Substitutions in a minibinder against Peptidase E

Target, Peptidase E from the Patescibacteria group (possibly a single domain of it): MSYNIYLSGGGSSQDTYQLDDIFLNSIGKRLLYIPVGLKRSFAGYDDCVKWFTDMVSSHNISKEVSVWINLKDKAKELKISNFDAVYMGGASDTLRLHNMLHKFNFYPQLRSFSKDGGIIYGGSGGASVMGRTINYDQLDKRQLTVTETAADLCGGYSIFTHLNDKNQEIIERLEEGNVIAIPEGGGCLLDGEGKNVLYKGVSPAIMATSLSKINLGNNQVYSMIR

Starting binder, 87 residues: MVKLKEIEELDSVDDAVEFIYRMLKGYLGENIKITVIVDSGEKSLKLEAENDEAESELKKFLKRLEKAFKGAKKLKVEIEAEIKNSS

Predicted starting complex, target first:
């Protein structure tokens, strides 16, 4: 079973080490890092390239890394297909990341890349935009009058991250629909058909539909009901 | 070893300077070999620098860019870097 969609619930590079190791050992040499969800005022904006390359190097793996700090004109030439994998990092504002990907027509490009077997990793806000819909920053509690369509790379599920004991009610306040909620340090791997999820993590993730709510356990595979 | 490679088209010299700085800032003071090329179609400037000299040479280069490409509306910037991480 081939997994091409990687979803991190967030945390430091130490918290996500296992998922990152699986990802980096599963991809080819050409790796694209997309940090566009970071604001200039946010810590790590100026150092995001070093942070990313240090993370890659800590796995004793050689990669040829490209970094797209803006997306203008990148999608026009289908330039994502020049890479073996895409890594969308955490966002200081998930709405900012969503709006940039939407504005520059990246969602169709990501869907095509995934369909062709390209490997896509999203961490935190980067994972959220990979779901069917985006329902803004689940920790910010902003009122959203319209749920917007996102990349839809996850079998019709929406993705929530930073799950903990204090924020599980967020799942109940979202528009009805299927959701996967992932704690920090947890990682979900989805196959290219969006039918199965493999979970890696100490704390369980939650996979919820209108009919059921299932805890995802470490190293277990689950069928994703649509 | 990580090899950083990127090519970007930018609308101003200010954007080019910011792009170059953001891509390389974190490596200054490390074991690094950098190549930066900026091309307007009519003229080109190139930097090659490594290790202890990279920071001072990069700063000089960015000042040269601001002067040489003042008013330029389309700049192609190529960056290559080889980073030897200490672990």
């Amino acid at each position: 079973m081939s997994y091409n969609i990687y979803l991190s619930g967030g945390g430091s590079s130490q918290d996500t080490y296992q998922l990152d190791d699986i990802f980096l050992n599963s991809i080819g040499k050409r790796l694209l890092y997309i940090p566009v969800g970071l604001k200039r005022s946010f810590a790590g904006y100026d150092d995001c390239v070093k942070w990313f390359t240090d993370m890659v190097s800590s796995h004793n793996i050689s990669k040829e890394v490209s970094v797209w700090i803006n997306l203008k004109d990148k999608a026009k030439e289908l330039k994502i297909s020049n890479f073996d994998a895409v890594y969308m990092g955490g966002a200081s504002d998930t709405l900012r990341l969503h709006n940039m990907l939407h504005k520059f027509n990246f969602y169709p490009q990501l869907r095509s890349f995934s369909k062709d077997g390209g490997i896509i990793y999203g961490g935190s806000g980067g994972a959220s935009v990979m779901g069917r819909t985006i329902n803004y920053d689940q920790l910010d509690k902003r009122q959203l009058t319209v749920t917007e369509t996102a990349a839809d790379l996850c079998g019709g599920y929406s993705i929530f991250t930073h799950l903990n004991d204090k924020n599980q009610e967020i799942i109940e306040r979202l528009e009805e629909g299927n959701v996967i909620a992932i704690p920090e340090g947890g990682g979900c791997l989805l196959d290219g058909e969006g039918k199965n999820v493999l979970y890696k993590g100490v704390s369980p993730a939650i996979m919820a539909t209108s009919l059921s709510k299932i805890n995802l356990g470490n190293n277990q595979v689950y069928s994703m009901i649509r | 070893m990580v090899k950083l490679k990127e090519i970007e088209e930018l609308d101003s010299v200010d954007d080019a300077v910011e792009f170059i700085y953001r891509m390389l800032k974190g490596y200054l003071g490390e074991n690094i070999k950098i190549t930066v090329i900026v091309d307007s179609g009519e003229k080109s400037l190139k930097l090659e620098a490594e290790n202890d000299e990279a920071e001072s040479e990069l700063k000089k280069f960015l000042k040269r860019l601001e002067k040489a490409f003042k008013g330029a509306k389309k700049l192609k910037v190529e960056i290559e870097a080889e980073i030897k991480n200490s672990s």

The site on the target combines a strand, K63 to W68, with a neighbouring helical surface that carries F42, A43, D46, V49, K50, T53, V56 and S57. Past the strand lie the loop residues I69 and N70, then the charged helical residues D73, K74 and E77. Every structure and outcome here is computed, reflecting the predicted quality of the interface with no experiment behind it.

In the starting model, the binder's first strand pairs with the target strand through backbone hydrogen bonds from binder K3 and K5. Binder V2 and L4 rest on mostly nonpolar target side chains, and the binder's first helix brings F19, R22, M23, K25 and Y27 to the site. Each step modifies the incumbent, meaning the best design so far.

Step 1. The substitution is E30->L, in a binder loop where the glutamate forms a salt bridge with target K50. Computed binding goes up sharply, and the variant becomes the incumbent. L30 has no steady contact with the target, but the pose shifts. Binder M1 and K5 gain backbone hydrogen bonds to target K63 and V67, while the salt bridges from binder E6 to target K74 and binder E18 to target R40 disappear. The gain may come from the longer strand pairing, though the contacts do not show how the leucine brings it about.

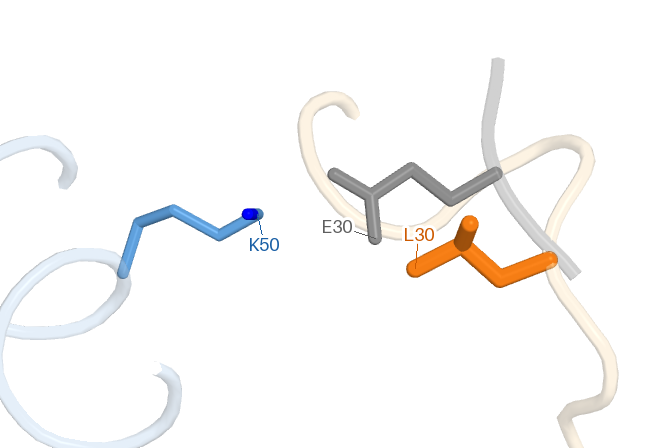
E30->L beside target K50, with the old side chain in gray, the new one in orange and the target residue in blue. These views use one predicted model apiece and draw its polar contacts as dashes; the text counts only contacts that most of the models share.

Step 2. K76->R changes a lysine on the binder's fourth strand that has no lasting contact with the target. The substitution is predicted to be helpful and is carried forward. R76 only grazes target E77. Elsewhere, binder E8 meets target F42, binder E18 moves from target F42 to A43, and binder R22 hydrogen-bonds to the backbone of that alanine. Arginine's longer reach toward an acidic residue may contribute, but so may these small rearrangements.

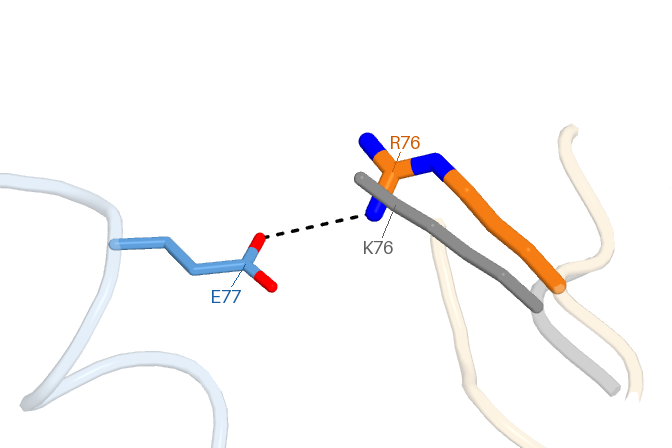
K76->R shown with target E77.

Step 3. E6->I + L10->M alters the binder's first strand, where E6 lies against target V67 and L10 against target F42. The pair scores above the incumbent and replaces it. Both new residues keep the same partners, while binder E8 gains a hydrogen bond to the backbone of target N70 and binder R22 loses its bond to target A43. Isoleucine plausibly suits a valine neighbour better than a carboxylate does, and it favours strand geometry. Flexible methionine may also fit the aromatic ring well, so neither substitution can be credited alone.

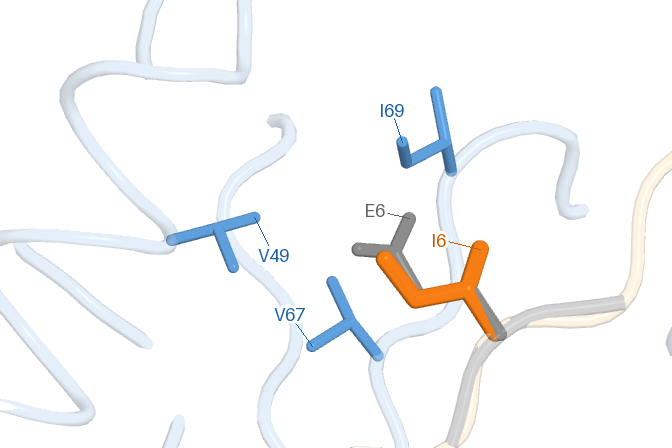
E6->I with target V49, V67 and I69.

Step 4. E18->R reverses a charge on the binder's first helix, where the glutamate rests on target A43. Computed binding is essentially unchanged, and the incumbent from step 3 stays. R18 rests on the same alanine, and binder R22 regains its hydrogen bond to that residue's backbone. The contact probably uses the carbon stem that both side chains share, leaving the charge at the tip with little influence.

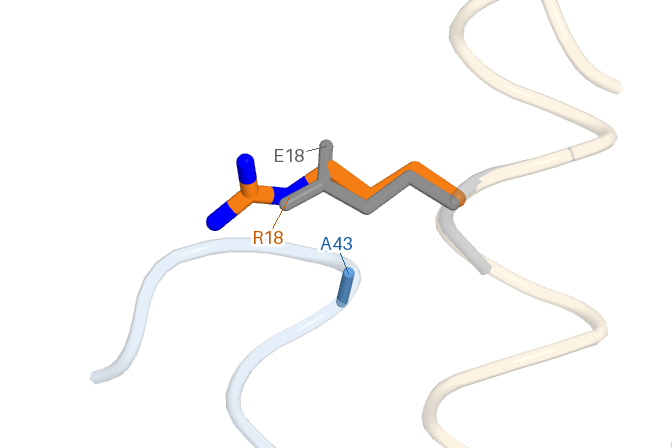
E18->R next to target A43.

Step 5. K3->R + R22->V involves both strand and helix. Binder K3 pairs with the backbone of target K63 and V65 and leans on E64; binder R22 touches target A43 and forms a salt bridge with D46. The combination is predicted to be harmless but brings no gain, and is not kept. R3 preserves the lysine's contacts, and V22 still touches target A43 and D46, although neither it nor binder K25 forms a salt bridge there. Backbone pairing is available to either basic residue, and the bridges to target D46 appear dispensable, unless the two substitutions offset each other.

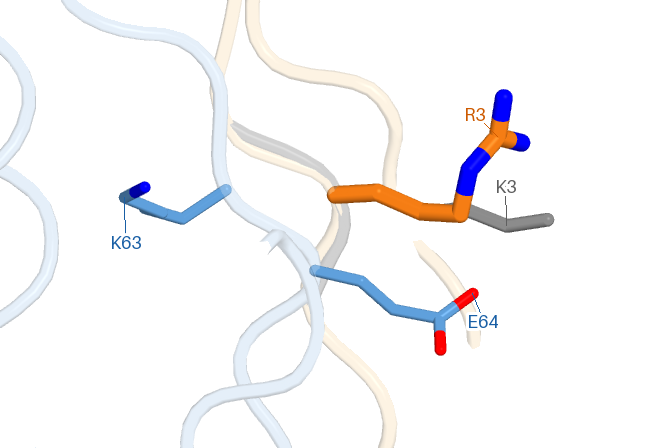
K3->R alongside target K63 and E64.

Step 6. Y27->M replaces a tyrosine in the binder's first helix that lies against target K50 and T53 and hydrogen-bonds to T53 and the backbone of V49. The change is predicted to weaken binding, so the tyrosine stays. M27 makes only glancing contact with target V49 and T53, and binder V2 loses contact with target V65. Methionine has neither the broad ring nor the hydroxyl, and the loss of packing and hydrogen bonding together is the likely cost.

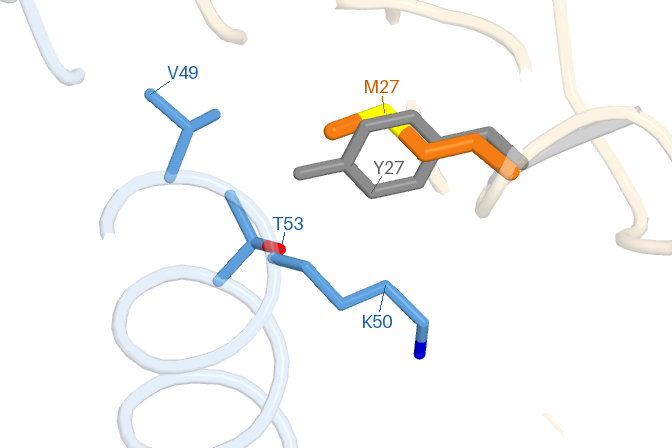
Y27->M with target V49, K50 and T53.

Step 7. F19->H puts a smaller, more polar ring on the binder's first helix, where phenylalanine contacts target F42, A43 and I69. The variant scores level with the incumbent, which is retained. H19 keeps only the contact with target F42. Meeting that aromatic residue may be enough at this position, since the other contacts go without an evident penalty.

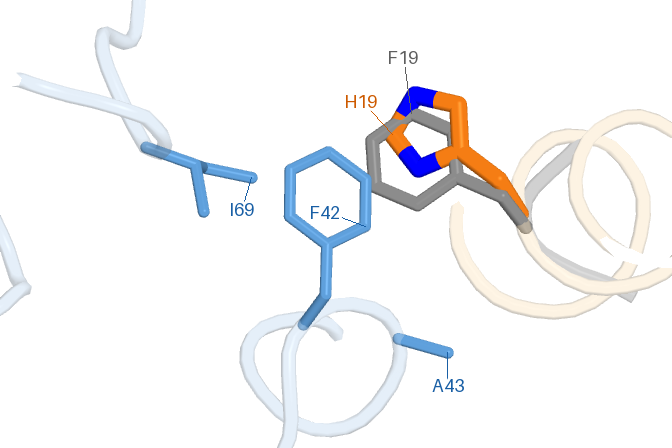
F19->H among target F42, A43 and I69.

Step 8. L4->W enlarges a residue on the binder's first strand that sits against target V49. Computed binding goes down, and the variant is set aside. W4 reaches target T53 as well as V49, and binder I6 picks up target I69. However, binder V2 leaves target V65, binder E8 loses its hydrogen bond to the backbone of target I69, and binder R22 no longer lies against target D46. The bulky indole probably finds room by disturbing the fit along the rest of the interface.

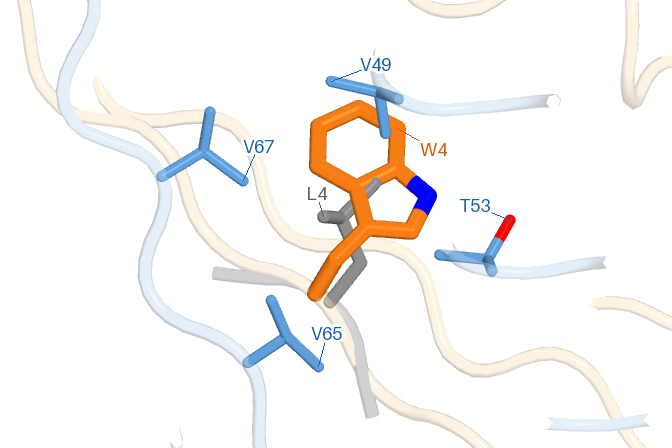
L4->W with target V49, T53, V65 and V67.

Step 9. K5->R + I7->V makes two conservative changes in the binder's first strand. K5 pairs with the backbone of target V65 and V67 and forms a salt bridge with E64, while the backbone of I7 hydrogen-bonds to target K74. Predicted binding holds steady, and the incumbent stands. The backbone bonds survive, the bridge to target E64 is lost, and binder R22 gains a hydrogen bond to the backbone of target A43. Both positions seem to act mainly through the main chain.

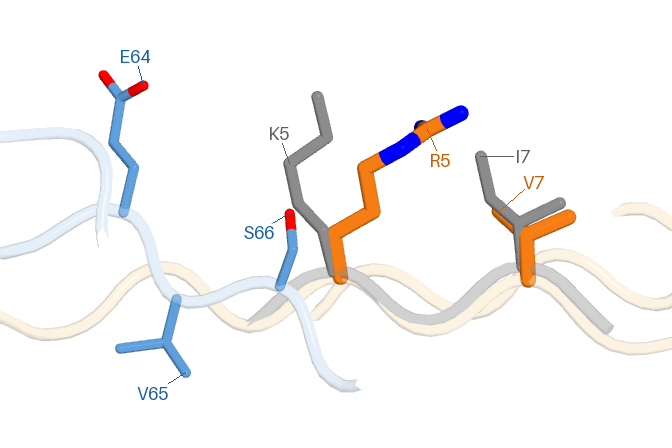
K5->R + I7->V with target E64, V65 and S66.

Step 10. L4->V + G26->Q shortens the binder leucine that contacts target V49 and adds a side chain to a helix glycine that just brushes target K50. The pair is predicted to impair binding and is dropped. Q26 lies against target K50 and hydrogen-bonds to D47, but V4 only skims target V49, T53, V65 and V67. Also lost are the contact of binder V2 with target V65, the salt bridge of binder K25 with target D46, and the hydrogen bond of binder Y27 to target V49. Valine may be too short to fill the space, though the glutamine could share responsibility.

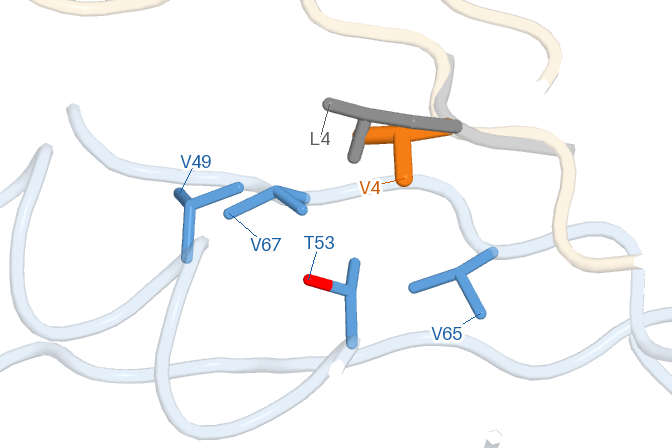
L4->V facing target V49, T53, V65 and V67.

Step 11. E8->T replaces a binder strand residue that touches target F42 and I69, hydrogen-bonds to the backbone of I69 and N70, and forms a salt bridge with K74. The substitution is predicted to be harmless, with no advantage over the incumbent, so E8 remains. T8 keeps contact with target I69 and hydrogen-bonds to D73, as does the backbone of binder E9. Binder K25 loses its bridge to target D46. One set of polar interactions apparently compensates for another.

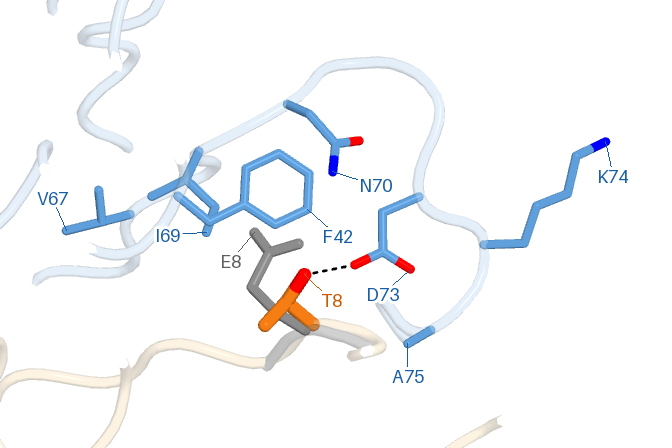
E8->T with target F42, V67, I69, N70, D73, K74 and A75.

Step 12. R22->M removes the charge from the binder helix residue that rests on target A43 and D46 and forms a salt bridge with the latter. Computed binding hardly moves, and the incumbent is unchanged. M22 rests on the same residues without the bridge. Together with the valine in step 5, this suggests that modest packing is sufficient here. Surface salt bridges often yield little, because water already solvates both charges well.

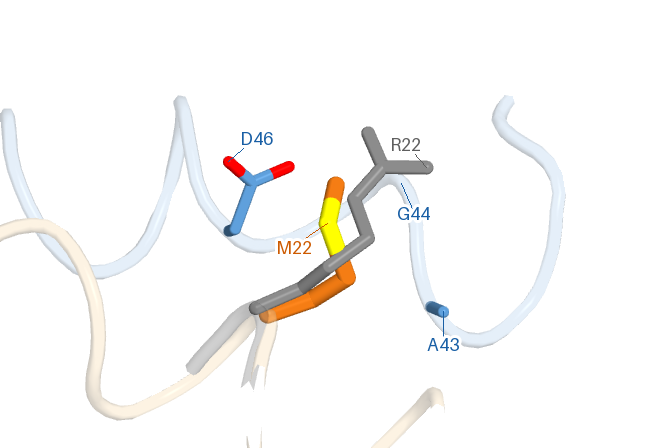
R22->M near target A43, G44 and D46.

Step 13. L4->D introduces a carboxylate where the binder's leucine meets target V49. The variant scores far below the incumbent and is discarded. The binder can no longer be placed reliably on the target, so there are no new contacts to interpret. A likely explanation is that aspartate gives up nonpolar packing and would also have to shed its water in a valine-rich patch.

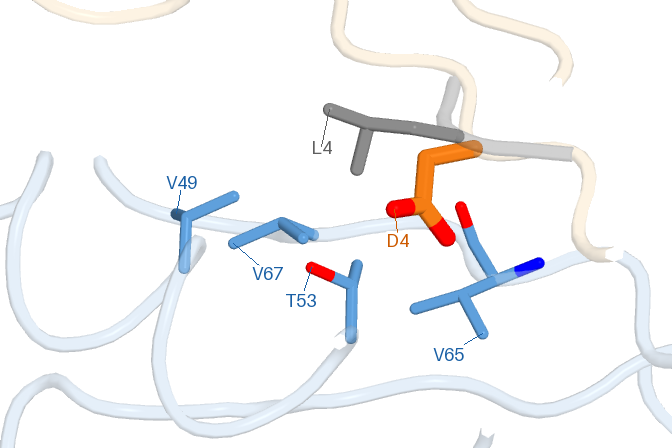
L4->D, with the variant laid onto the earlier design's pose, beside target V49, T53, V65 and V67.

Step 14. V2->K + E8->I changes two well-separated positions on the binder's first strand. V2 nestles among target T53, V56, S57 and V65, while E8 contacts target F42, I69, N70 and K74. The pair is predicted to weaken binding and is not adopted. The binder takes a different pose, with K2 scarcely reaching target S57 and I8 lying on target V67 and I69. A long, charged lysine seems a poor match for the small valine's niche, but the isoleucine also removes polar contacts, and the two effects cannot be separated.

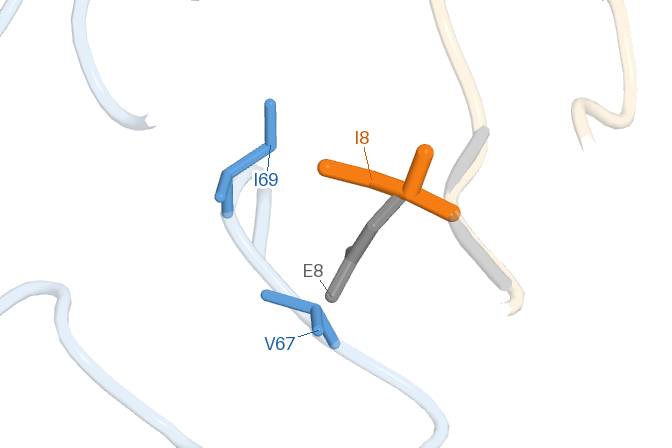
E8->I, with the old binder laid onto the new pose, beside target V67 and I69.

Step 15. I6->N swaps the binder isoleucine lying against target V67 for a polar residue of similar size. Computed binding goes down steeply, and I6 is kept. N6 still touches target V67, and the only loss elsewhere is a close approach of like charges, binder E9 and target D73, so the contacts alone do not explain the drop. Burying an amide against valine is probably costly, and asparagine is less suited to a strand. That reading agrees with step 3, where isoleucine replaces glutamate as part of a favourable pair.

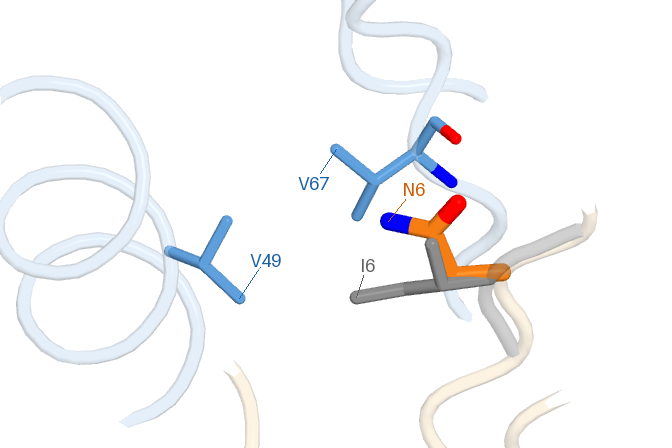
I6->N with target V49 and V67.

Step 16. F19->W places a larger ring at the binder helix position that contacts target F42, A43 and I69. The variant scores about the same as the incumbent and does not displace it. W19 retains all of those partners. With histidine also tolerated, this position seems roomy enough for rings of different sizes, without rewarding the extra surface.

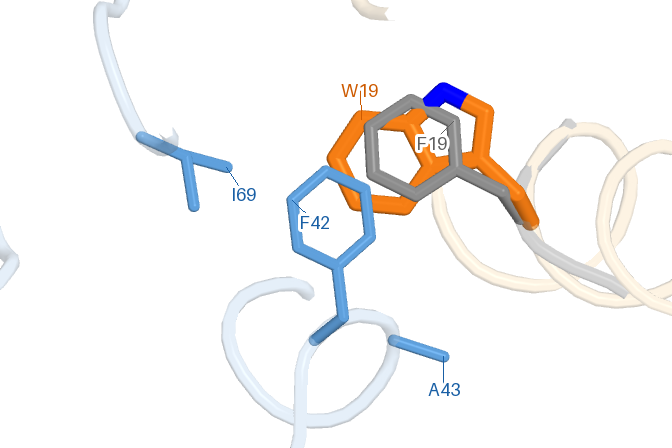
F19->W against target F42, A43 and I69.

Step 17. L4->N + R22->K changes the binder leucine beside target V49 and the binder arginine that touches target A43 and forms a salt bridge with D46. The pair is predicted to be very harmful, and the incumbent stays. No dependable pose emerges. Asparagine is the likelier cause, since position 22 tolerates other side chains and polar aspartate at position 4 has a similar effect, although neither of these substitutions is tested alone. If so, polarity at position 4 is damaging even without a charge.

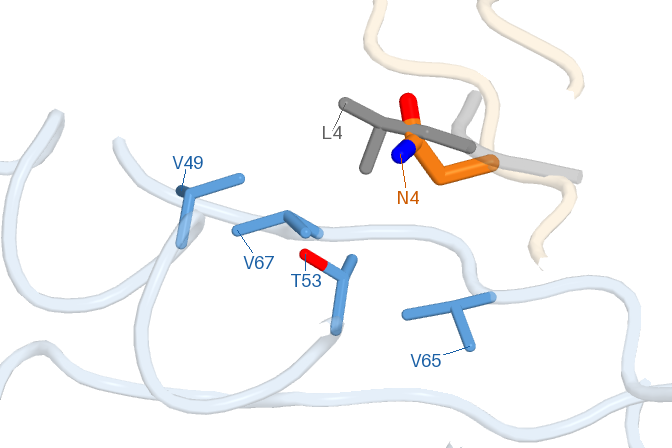
L4->N, with the variant laid onto the earlier design's pose, near target V49, T53, V65 and V67.

The best design overall is the incumbent from step 3, carrying E6->I + L10->M + E30->L + K76->R. It scores far above the starting design, and its interface is predicted with confidence.

Final sequence: MVKLKIIEEMDSVDDAVEFIYRMLKGYLGLNIKITVIVDSGEKSLKLEAENDEAESELKKFLKRLEKAFKGAKKLRVEIEAEIKNSS

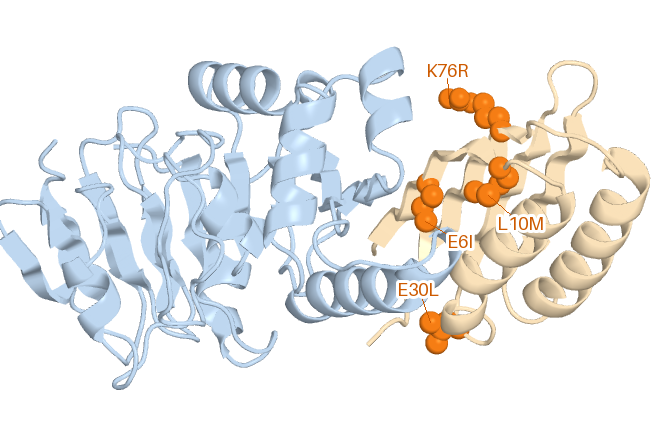
The whole final complex, with the target in pale blue, the binder in pale orange and the side chains that differ from the start as orange spheres.

Against this target, the predictions favour a binder strand that pairs with the backbone of target K63, V65 and V67 and presents well-fitted nonpolar side chains at alternating positions. Leucine is preferred at binder position 4, against target V49, and isoleucine at position 6, against target V67. Valine at position 2 probably belongs with them, although it is only changed as part of a pair. On the binder helix, the predictions favour tyrosine at position 27, whose ring and hydroxyl engage target V49, K50 and T53. They also prefer leucine to glutamate at binder position 30, apparently through the pose, and arginine to lysine at position 76, which forms a salt bridge with target E77 in the final model.

Binder positions 3, 5 and 7 accept conservative changes, position 8 accepts threonine, 18 either charge, 19 several aromatic rings and 22 uncharged side chains, all without a predicted gain. The predictions argue against a bulky residue at position 4, probably a shorter one too, and against giving up the tyrosine at position 27. Above all, they disfavour polar or charged side chains at binder positions 4 and 6, where the strand covers the target's valines.